Side-chain swaps in a minibinder against a Rieske domain protein

The starting design was a helical minibinder of 72 residues with no dependable predicted position on its target, a Rieske domain-containing protein from Candidatus Marsarchaeota group 2. The target sequence used may be a single domain of that protein.

Target sequence: MDGYVAVARRSEVKPGFIKPFRYKGKRYVLVEYGGTLYCFDGLCPHEEGPLEFGQMYDKYLYCSYHQAVFDVTSGKPLPGSPTENGLNSHPVSVRDGTVYVML

Starting binder sequence: MSEEKRRMIDILERMKAKAIEKFKKAIERTIKVVKTSDDLPELAETVLVVAVIFGNDPEPIEEIKKVKAEVQ

The two are predicted to dock like this:
Amino acid sequence: MDGYVAVARRSEVKPGFIKPFRYKGKRYVLVEYGGTLYCFDGLCPHEEGPLEFGQMYDKYLYCSYHQAVFDVTSGKPLPGSPTENGLNSHPVSVRDGTVYVML
Amino acid sequence: MSEEKRRMIDILERMKAKAIEKFKKAIERTIKVVKTSDDLPELAETVLVVAVIFGNDPEPIEEIKKVKAEVQ
């Protein structure tokens, strides 16, 4: 699979937690909702707040810098968030207990 | 009181003032959305999420859950 990189074990990603990782000097986060894993750039699209220090609630990912909230299933900000820009997502594949992300 | 402790307290006091203002701004943006949208199910979901993330107090959360059930 071109572009896919092993970044974590499947067991390291759990609902309600944010799993950070780095690849080639850039930050990323992995989150889980409804059994599905999602990967995003680790910096919020609004003024680059670090998402790893945020919060997961249900399908929502919260950035603490400017209190932006995103629906992880669509990447879109919740109404009232200080940005209209969505999260930058990356395709995720899980094989044999290993999480791969296209980066 | 030691100089180091005074410095840490100063930092925390500035953090406290900014935290209060940040929460107020987030709530005020949500109020503006509630005043300008007609999508009651989406608004109720939005307010519930805001209540959990920014306040996490049982009473507002239970109140908005009741509203959310009424507007489905």

Every structure and outcome here reflects a computed picture of the interface, and none was measured in a laboratory. Each round made one swap in the current lead, the best design up to that point, beginning with the starting design.

Round 1 swapped F to R at position 54, in the binder's third helix. With the binder's placement uncertain, F54 had no identifiable partners on the target. The variant ranked worse and was dropped. It could not be placed reliably either, so contacts did not explain the cost of trading an aromatic ring for a charge.

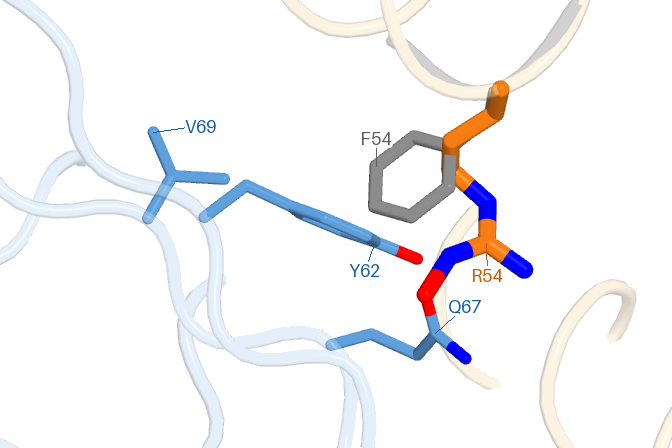
The swap of F to R at position 54, with the old side chain in gray, the new one in orange and target Y62, Q67 and V69 in blue. In every panel, a dashed line is a polar contact in that particular model; the text goes by what most predictions agree on, which may be fewer bonds.

Round 2 changed E to D at position 62, in the binder's fourth helix, where E62 likewise had no assignable contacts. The ranking held about level, and the starting design remained the current lead. Shortening the side chain while keeping its charge left the binder's position unresolved.

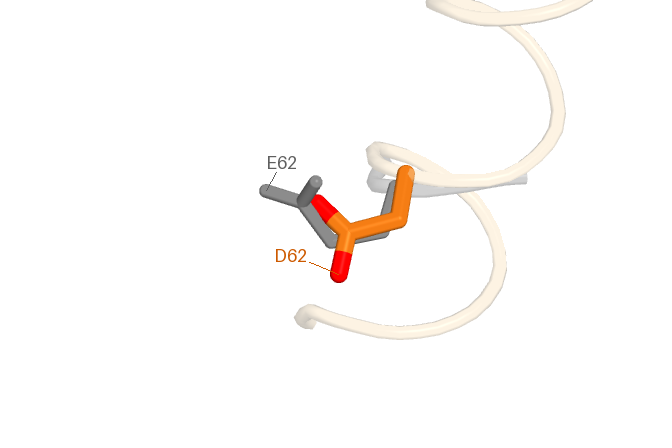
The swap of E to D at position 62, with no target residue near enough to be drawn.

Round 3 swapped V to F at position 33, in the binder's second helix. V33 had no established target partner. Predicted affinity increased greatly, and the variant became the current lead. The binder now took up a definite position, with F33 resting against target P79. Aromatic faces pair well with proline rings, and the longer side chain probably supplied a foothold on this target loop that valine could not.

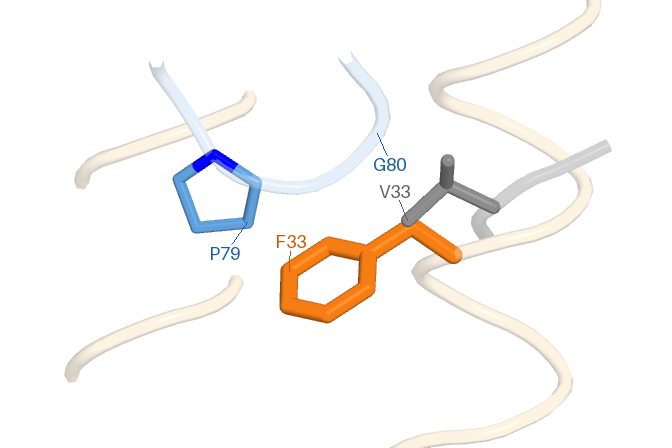
The swap of V to F at position 33, beside target P79 and G80.

Round 4 changed E to P at position 45, in the third helix. Binder E45 lay against target Y60 and hydrogen-bonded to it, while sitting near the like charge of target D58. The variant ranked far lower and was discarded. The binder no longer had a reliable placement. Proline cannot make that side-chain hydrogen bond and also lacks the backbone NH that helps hold a helix together, so either loss may have contributed.

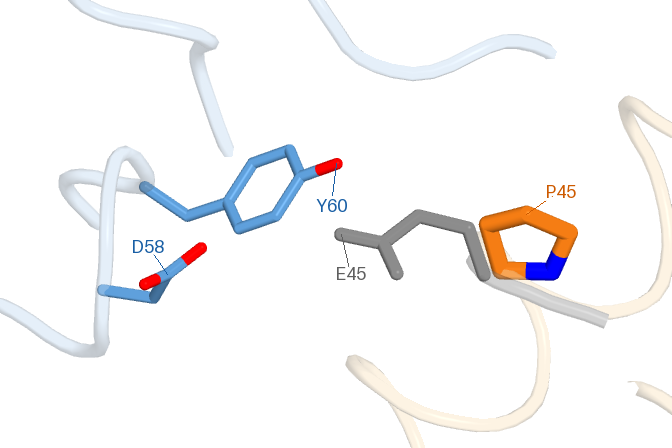
The swap of E to P at position 45, with target D58 and Y60.

Round 5 swapped I to F at position 53, also in the third helix, where binder I53 touched target Y62 and V69. This design ranked better and took over as the current lead, carrying F33 with it. F53 kept the old partners and extended to target Q55, M56, Y57 and Y60. The broad, flat ring apparently covered these tyrosine-rich strands more fully than branched isoleucine had.

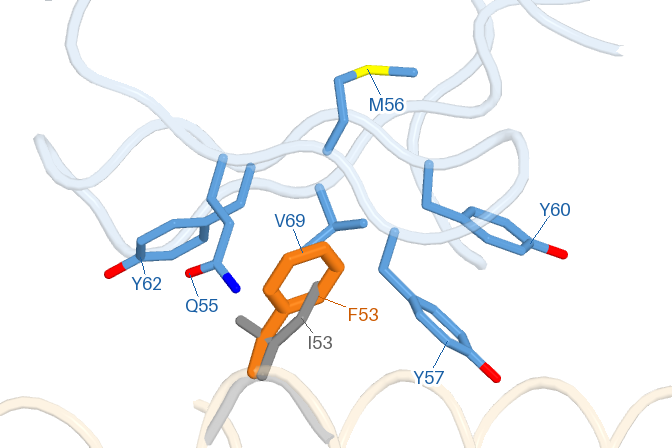
The swap of I to F at position 53, among target Q55, M56, Y57, Y60, Y62 and V69.

Round 6 changed F to R at position 33. In the current lead, F33 lay against target P79 and G80. Predicted affinity decreased sharply, so F33 was kept. With arginine, the binder's position became uncertain again. Proline and glycine offer no charge to pair with, and taken with the earlier valine, this suggested that the loop favored a sizeable nonpolar face.

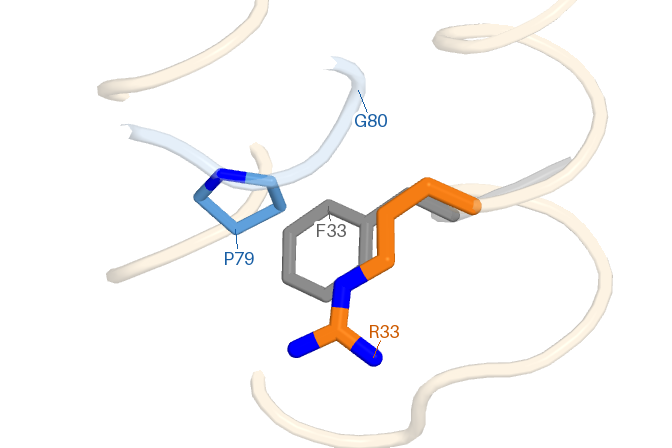
The swap of F to R at position 33, next to target P79 and G80.

Round 7 swapped L to Y at position 48, a third-helix site where the binder's leucine only grazed target Y57. The variant ranked lower, and the current lead stood. Y48 both packed against target Y57 and hydrogen-bonded to it, so the contacts alone did not account for the decline. A new hydrogen bond need not pay off, since its partners must give up bonds to water to form it.

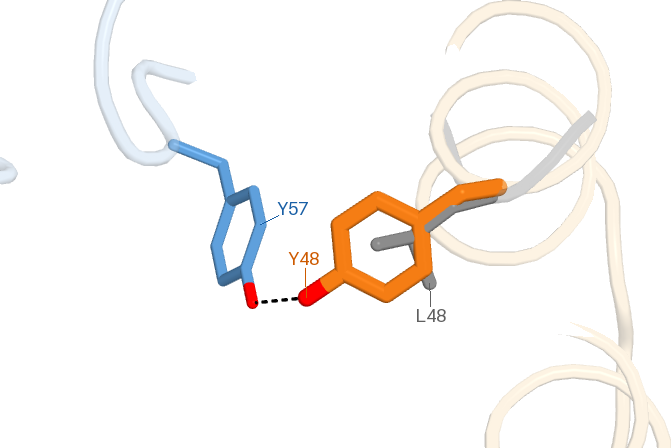
The swap of L to Y at position 48, with target Y57.

Round 8 changed E to H at position 4, in the binder's first helix, where E4 made no consistent contact with the target. Predicted affinity was essentially unchanged, and the swap was not carried forward. H4 found no lasting partner either, as would be expected for a position outside the interface.

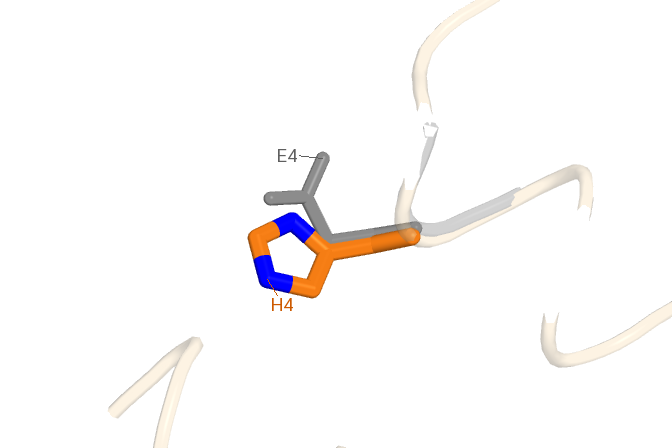
The swap of E to H at position 4, with no target residue within drawing range.

Round 9 swapped F to W at position 53. Binder F53 sat among target Q55, M56, Y57, Y60, Y62 and V69. The result ranked far worse, leaving F53 in place. W53 touched the same residues and added a hydrogen bond to target Q55. Elsewhere, binder R29 came against target G80 and hydrogen-bonded to its backbone, while binder F54 lost contact with target V69. The larger ring may have shifted the binder enough to spoil neighboring packing, at a cost the new bonds did not repay.

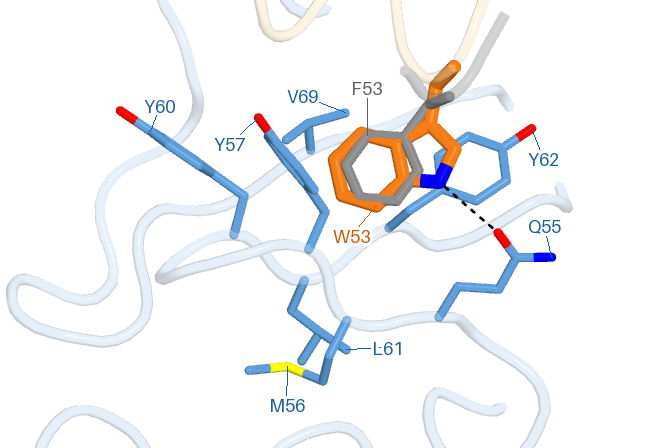
The swap of F to W at position 53, with target residues including Q55, Y57, Y60, Y62 and V69.

Round 10 changed F to N at position 54, where the binder's ring now met target Y62, Q67 and V69. A large decrease in predicted affinity followed, and the swap was rejected. N54 only brushed target Y62 and Q67 and no longer reached V69. Both polar replacements tried here had done worse than phenylalanine, which pointed to a need for nonpolar packing on this part of the strands.

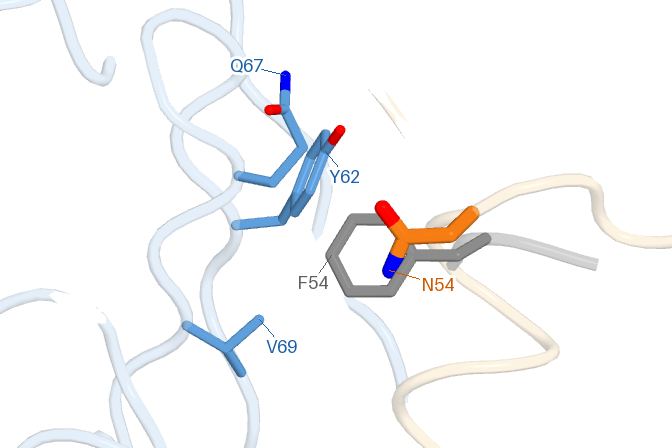
The swap of F to N at position 54, near target Y62, Q67 and V69.

Round 11 swapped V to Y at position 49, in the third helix. Binder V49 was tucked against target Y60 and L78. The variant ranked far below the current lead and was set aside. No trustworthy arrangement of the complex emerged. Valine may have occupied a tight space between strand and loop where a tyrosine ring could not fit.

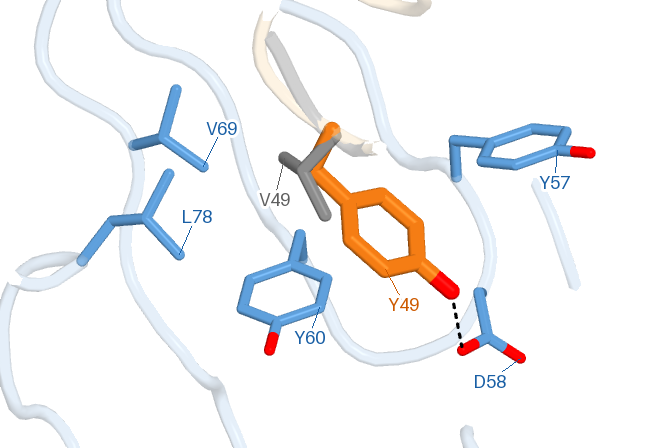
The swap of V to Y at position 49, with target Y57, D58, Y60, V69 and L78.

Round 12 changed E to D at position 45, where binder E45 packed and hydrogen-bonded with target Y60, close to target D58. Predicted affinity decreased, and E45 stayed. D45 made no persistent contact with the target. Because the charge was the same, the likely difference was reach, with glutamate's extra methylene carrying its carboxylate out to the tyrosine.

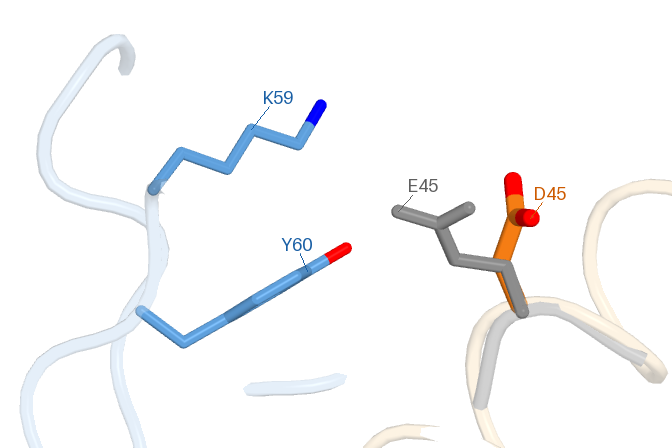
The swap of E to D at position 45, beside target K59 and Y60.

Round 13 swapped V to E at position 49, replacing the binder side chain that met target Y60 and L78. This design ranked much worse and was not kept. Its position on the target could not be settled. Burying a carboxylate against a leucine and an aromatic ring is costly, which plausibly made the earlier arrangement unfavorable.

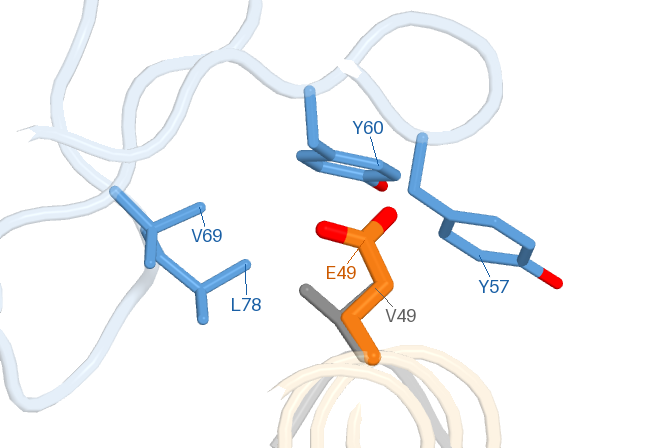
The swap of V to E at position 49, laid onto the earlier design's pose, with target Y57, Y60, V69 and L78.

Round 14 changed F to M at position 53, where the binder's ring spanned target Q55, M56, Y57, Y60, Y62 and V69. Predicted affinity decreased steeply, and the current lead was retained. M53 still touched the tyrosines and V69 but lost target Q55 and M56. With isoleucine, methionine and tryptophan all behind phenylalanine, the site seemed to select for a particular size and shape as well as nonpolar character.

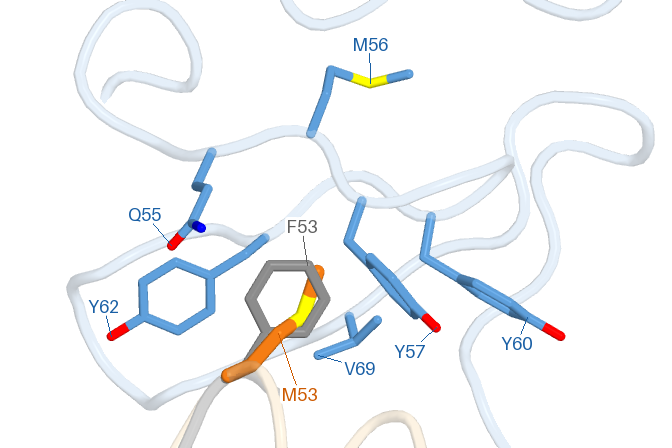
The swap of F to M at position 53, among target Q55, M56, Y57, Y60, Y62 and V69.

Round 15 swapped A to N at position 26, in the second helix, where binder A26 made only glancing contact with target Q67. The variant ranked far lower and was dropped. The binder lost its well-defined placement, leaving no contacts to interpret. Asparagine suits a helix less well than alanine, and its amide may have entered the interface without finding hydrogen-bond partners.

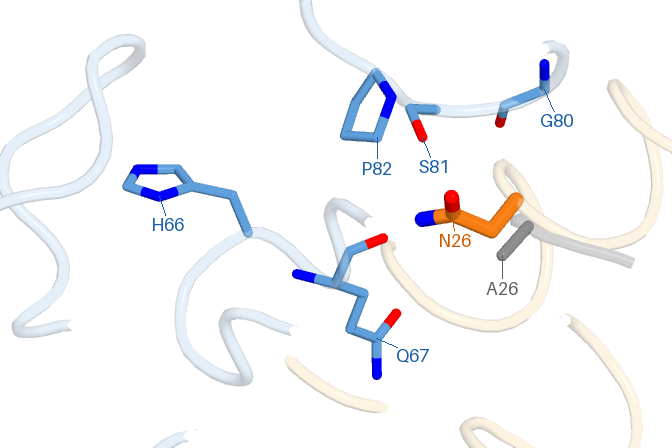
The swap of A to N at position 26, with target H66, Q67, G80, S81 and P82.

Round 16 changed V to M at position 49, where the binder's valine rested on target Y60 and L78. Predicted affinity decreased by a wide margin, so V49 remained. M49 kept those partners and also reached target Y57, so lost contacts were not the explanation. The longer, more flexible chain may have crowded the site or been more costly to hold still.

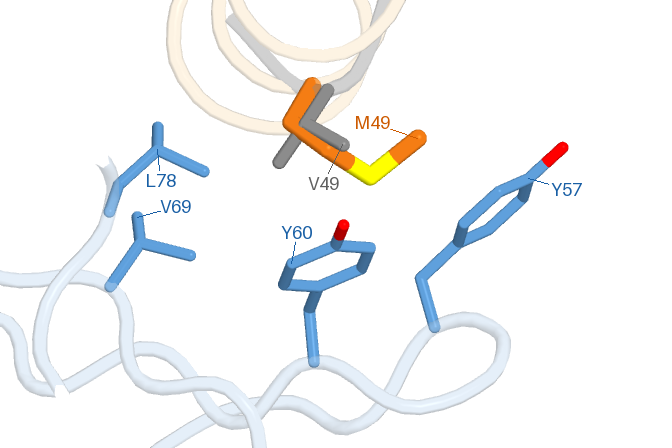
The swap of V to M at position 49, near target Y57, Y60, V69 and L78.

Round 17 swapped V to F at position 49, again starting from valine's contacts with target Y60 and L78. The design ranked far worse, and the current lead did not change. As with tyrosine, the binder could not be positioned with any certainty. Phenylalanine lacks tyrosine's hydroxyl, so the bulk of the ring was the likelier problem in both cases.

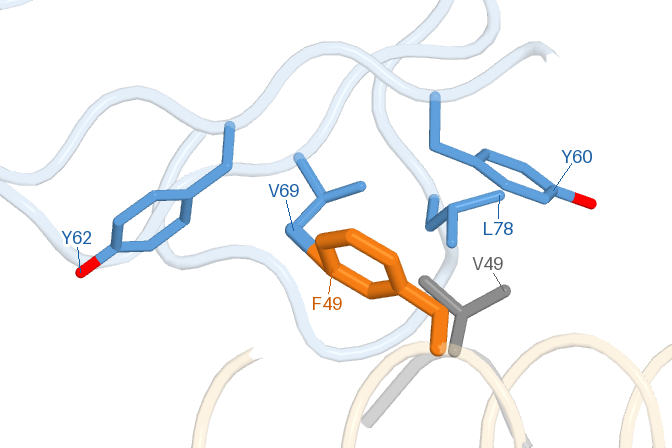
The swap of V to F at position 49, with target Y60, Y62, V69 and L78.

Round 18 changed A to F at position 26, where the binder's alanine just skimmed target Q67. The variant ranked higher and became the current lead. F26 packed against target Q67 and V69 on the strand and L78, G80 and S81 in the loop, apparently filling space that alanine had left open. Binder R29 also gained contact with target G80 and a hydrogen bond to its backbone, while binder E42 lost its contact with target P79. The same R29 contacts had appeared with W53, so they were evidently no guarantee of improvement.

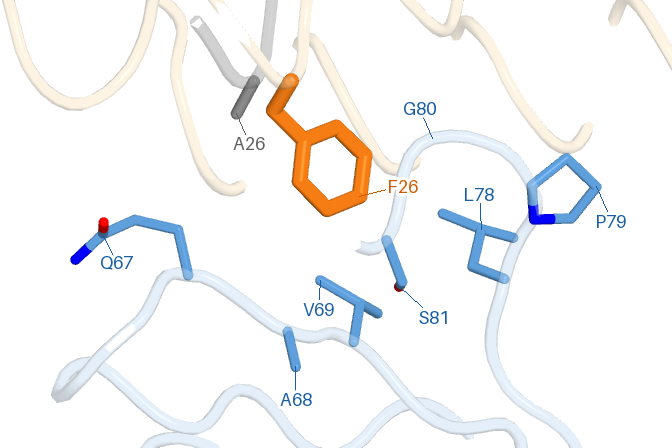
The swap of A to F at position 26, with target Q67, A68, V69, L78, P79, G80 and S81.

The best design overall came from round 18 and combined V to F at position 33, I to F at position 53 and A to F at position 26. It ranked far better than the starting design, and its interface was predicted with confidence.

Final binder sequence: MSEEKRRMIDILERMKAKAIEKFKKFIERTIKFVKTSDDLPELAETVLVVAVFFGNDPEPIEEIKKVKAEVQ

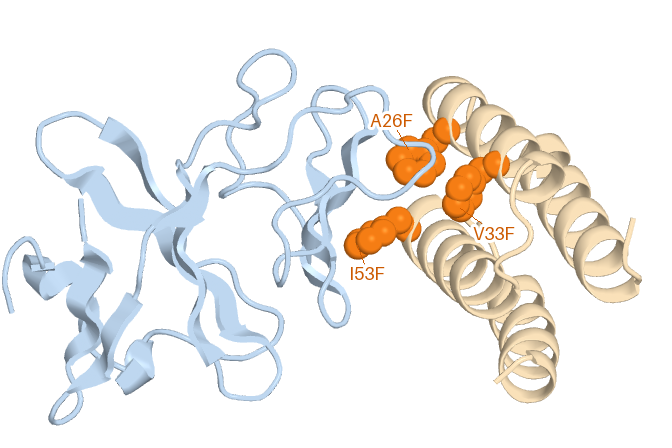
The whole final complex, with the target in pale blue, the binder in pale orange and the side chains that differ from the start as orange spheres.

Taken together, the predictions favored a binder that laid two helices across the target's tyrosine-rich strands and its loop from L78 to P82, using closely fitted, mostly nonpolar side chains. On the binder's second helix, they favored phenylalanine at position 33 against target P79, and another at position 26 bridging strand and loop. Binder K22 and F23 touched target Q67, and binder R29 met target G80 and P82, though these positions were never swapped.

On the third helix, the preferred residues were phenylalanine at position 53 across the target's tyrosines, phenylalanine at position 54 against target Y62, Q67 and V69, a compact valine at position 49 against target Y60 and L78, and a glutamate at position 45 long enough to hydrogen-bond to target Y60. Binder T46 and V52, also untested, lay against target L78 and Y57 respectively.

The predictions disfavored the polar or charged replacements tried at binder positions 26, 33 and 54, larger or charged side chains at 49, proline or aspartate at 45, and tyrosine at 48. At position 53, both the bigger ring and the nonaromatic chains fell short of phenylalanine. Extra contacts or hydrogen bonds alone were a poor guide, and added bulk increased predicted affinity only where the target appeared to have room for it.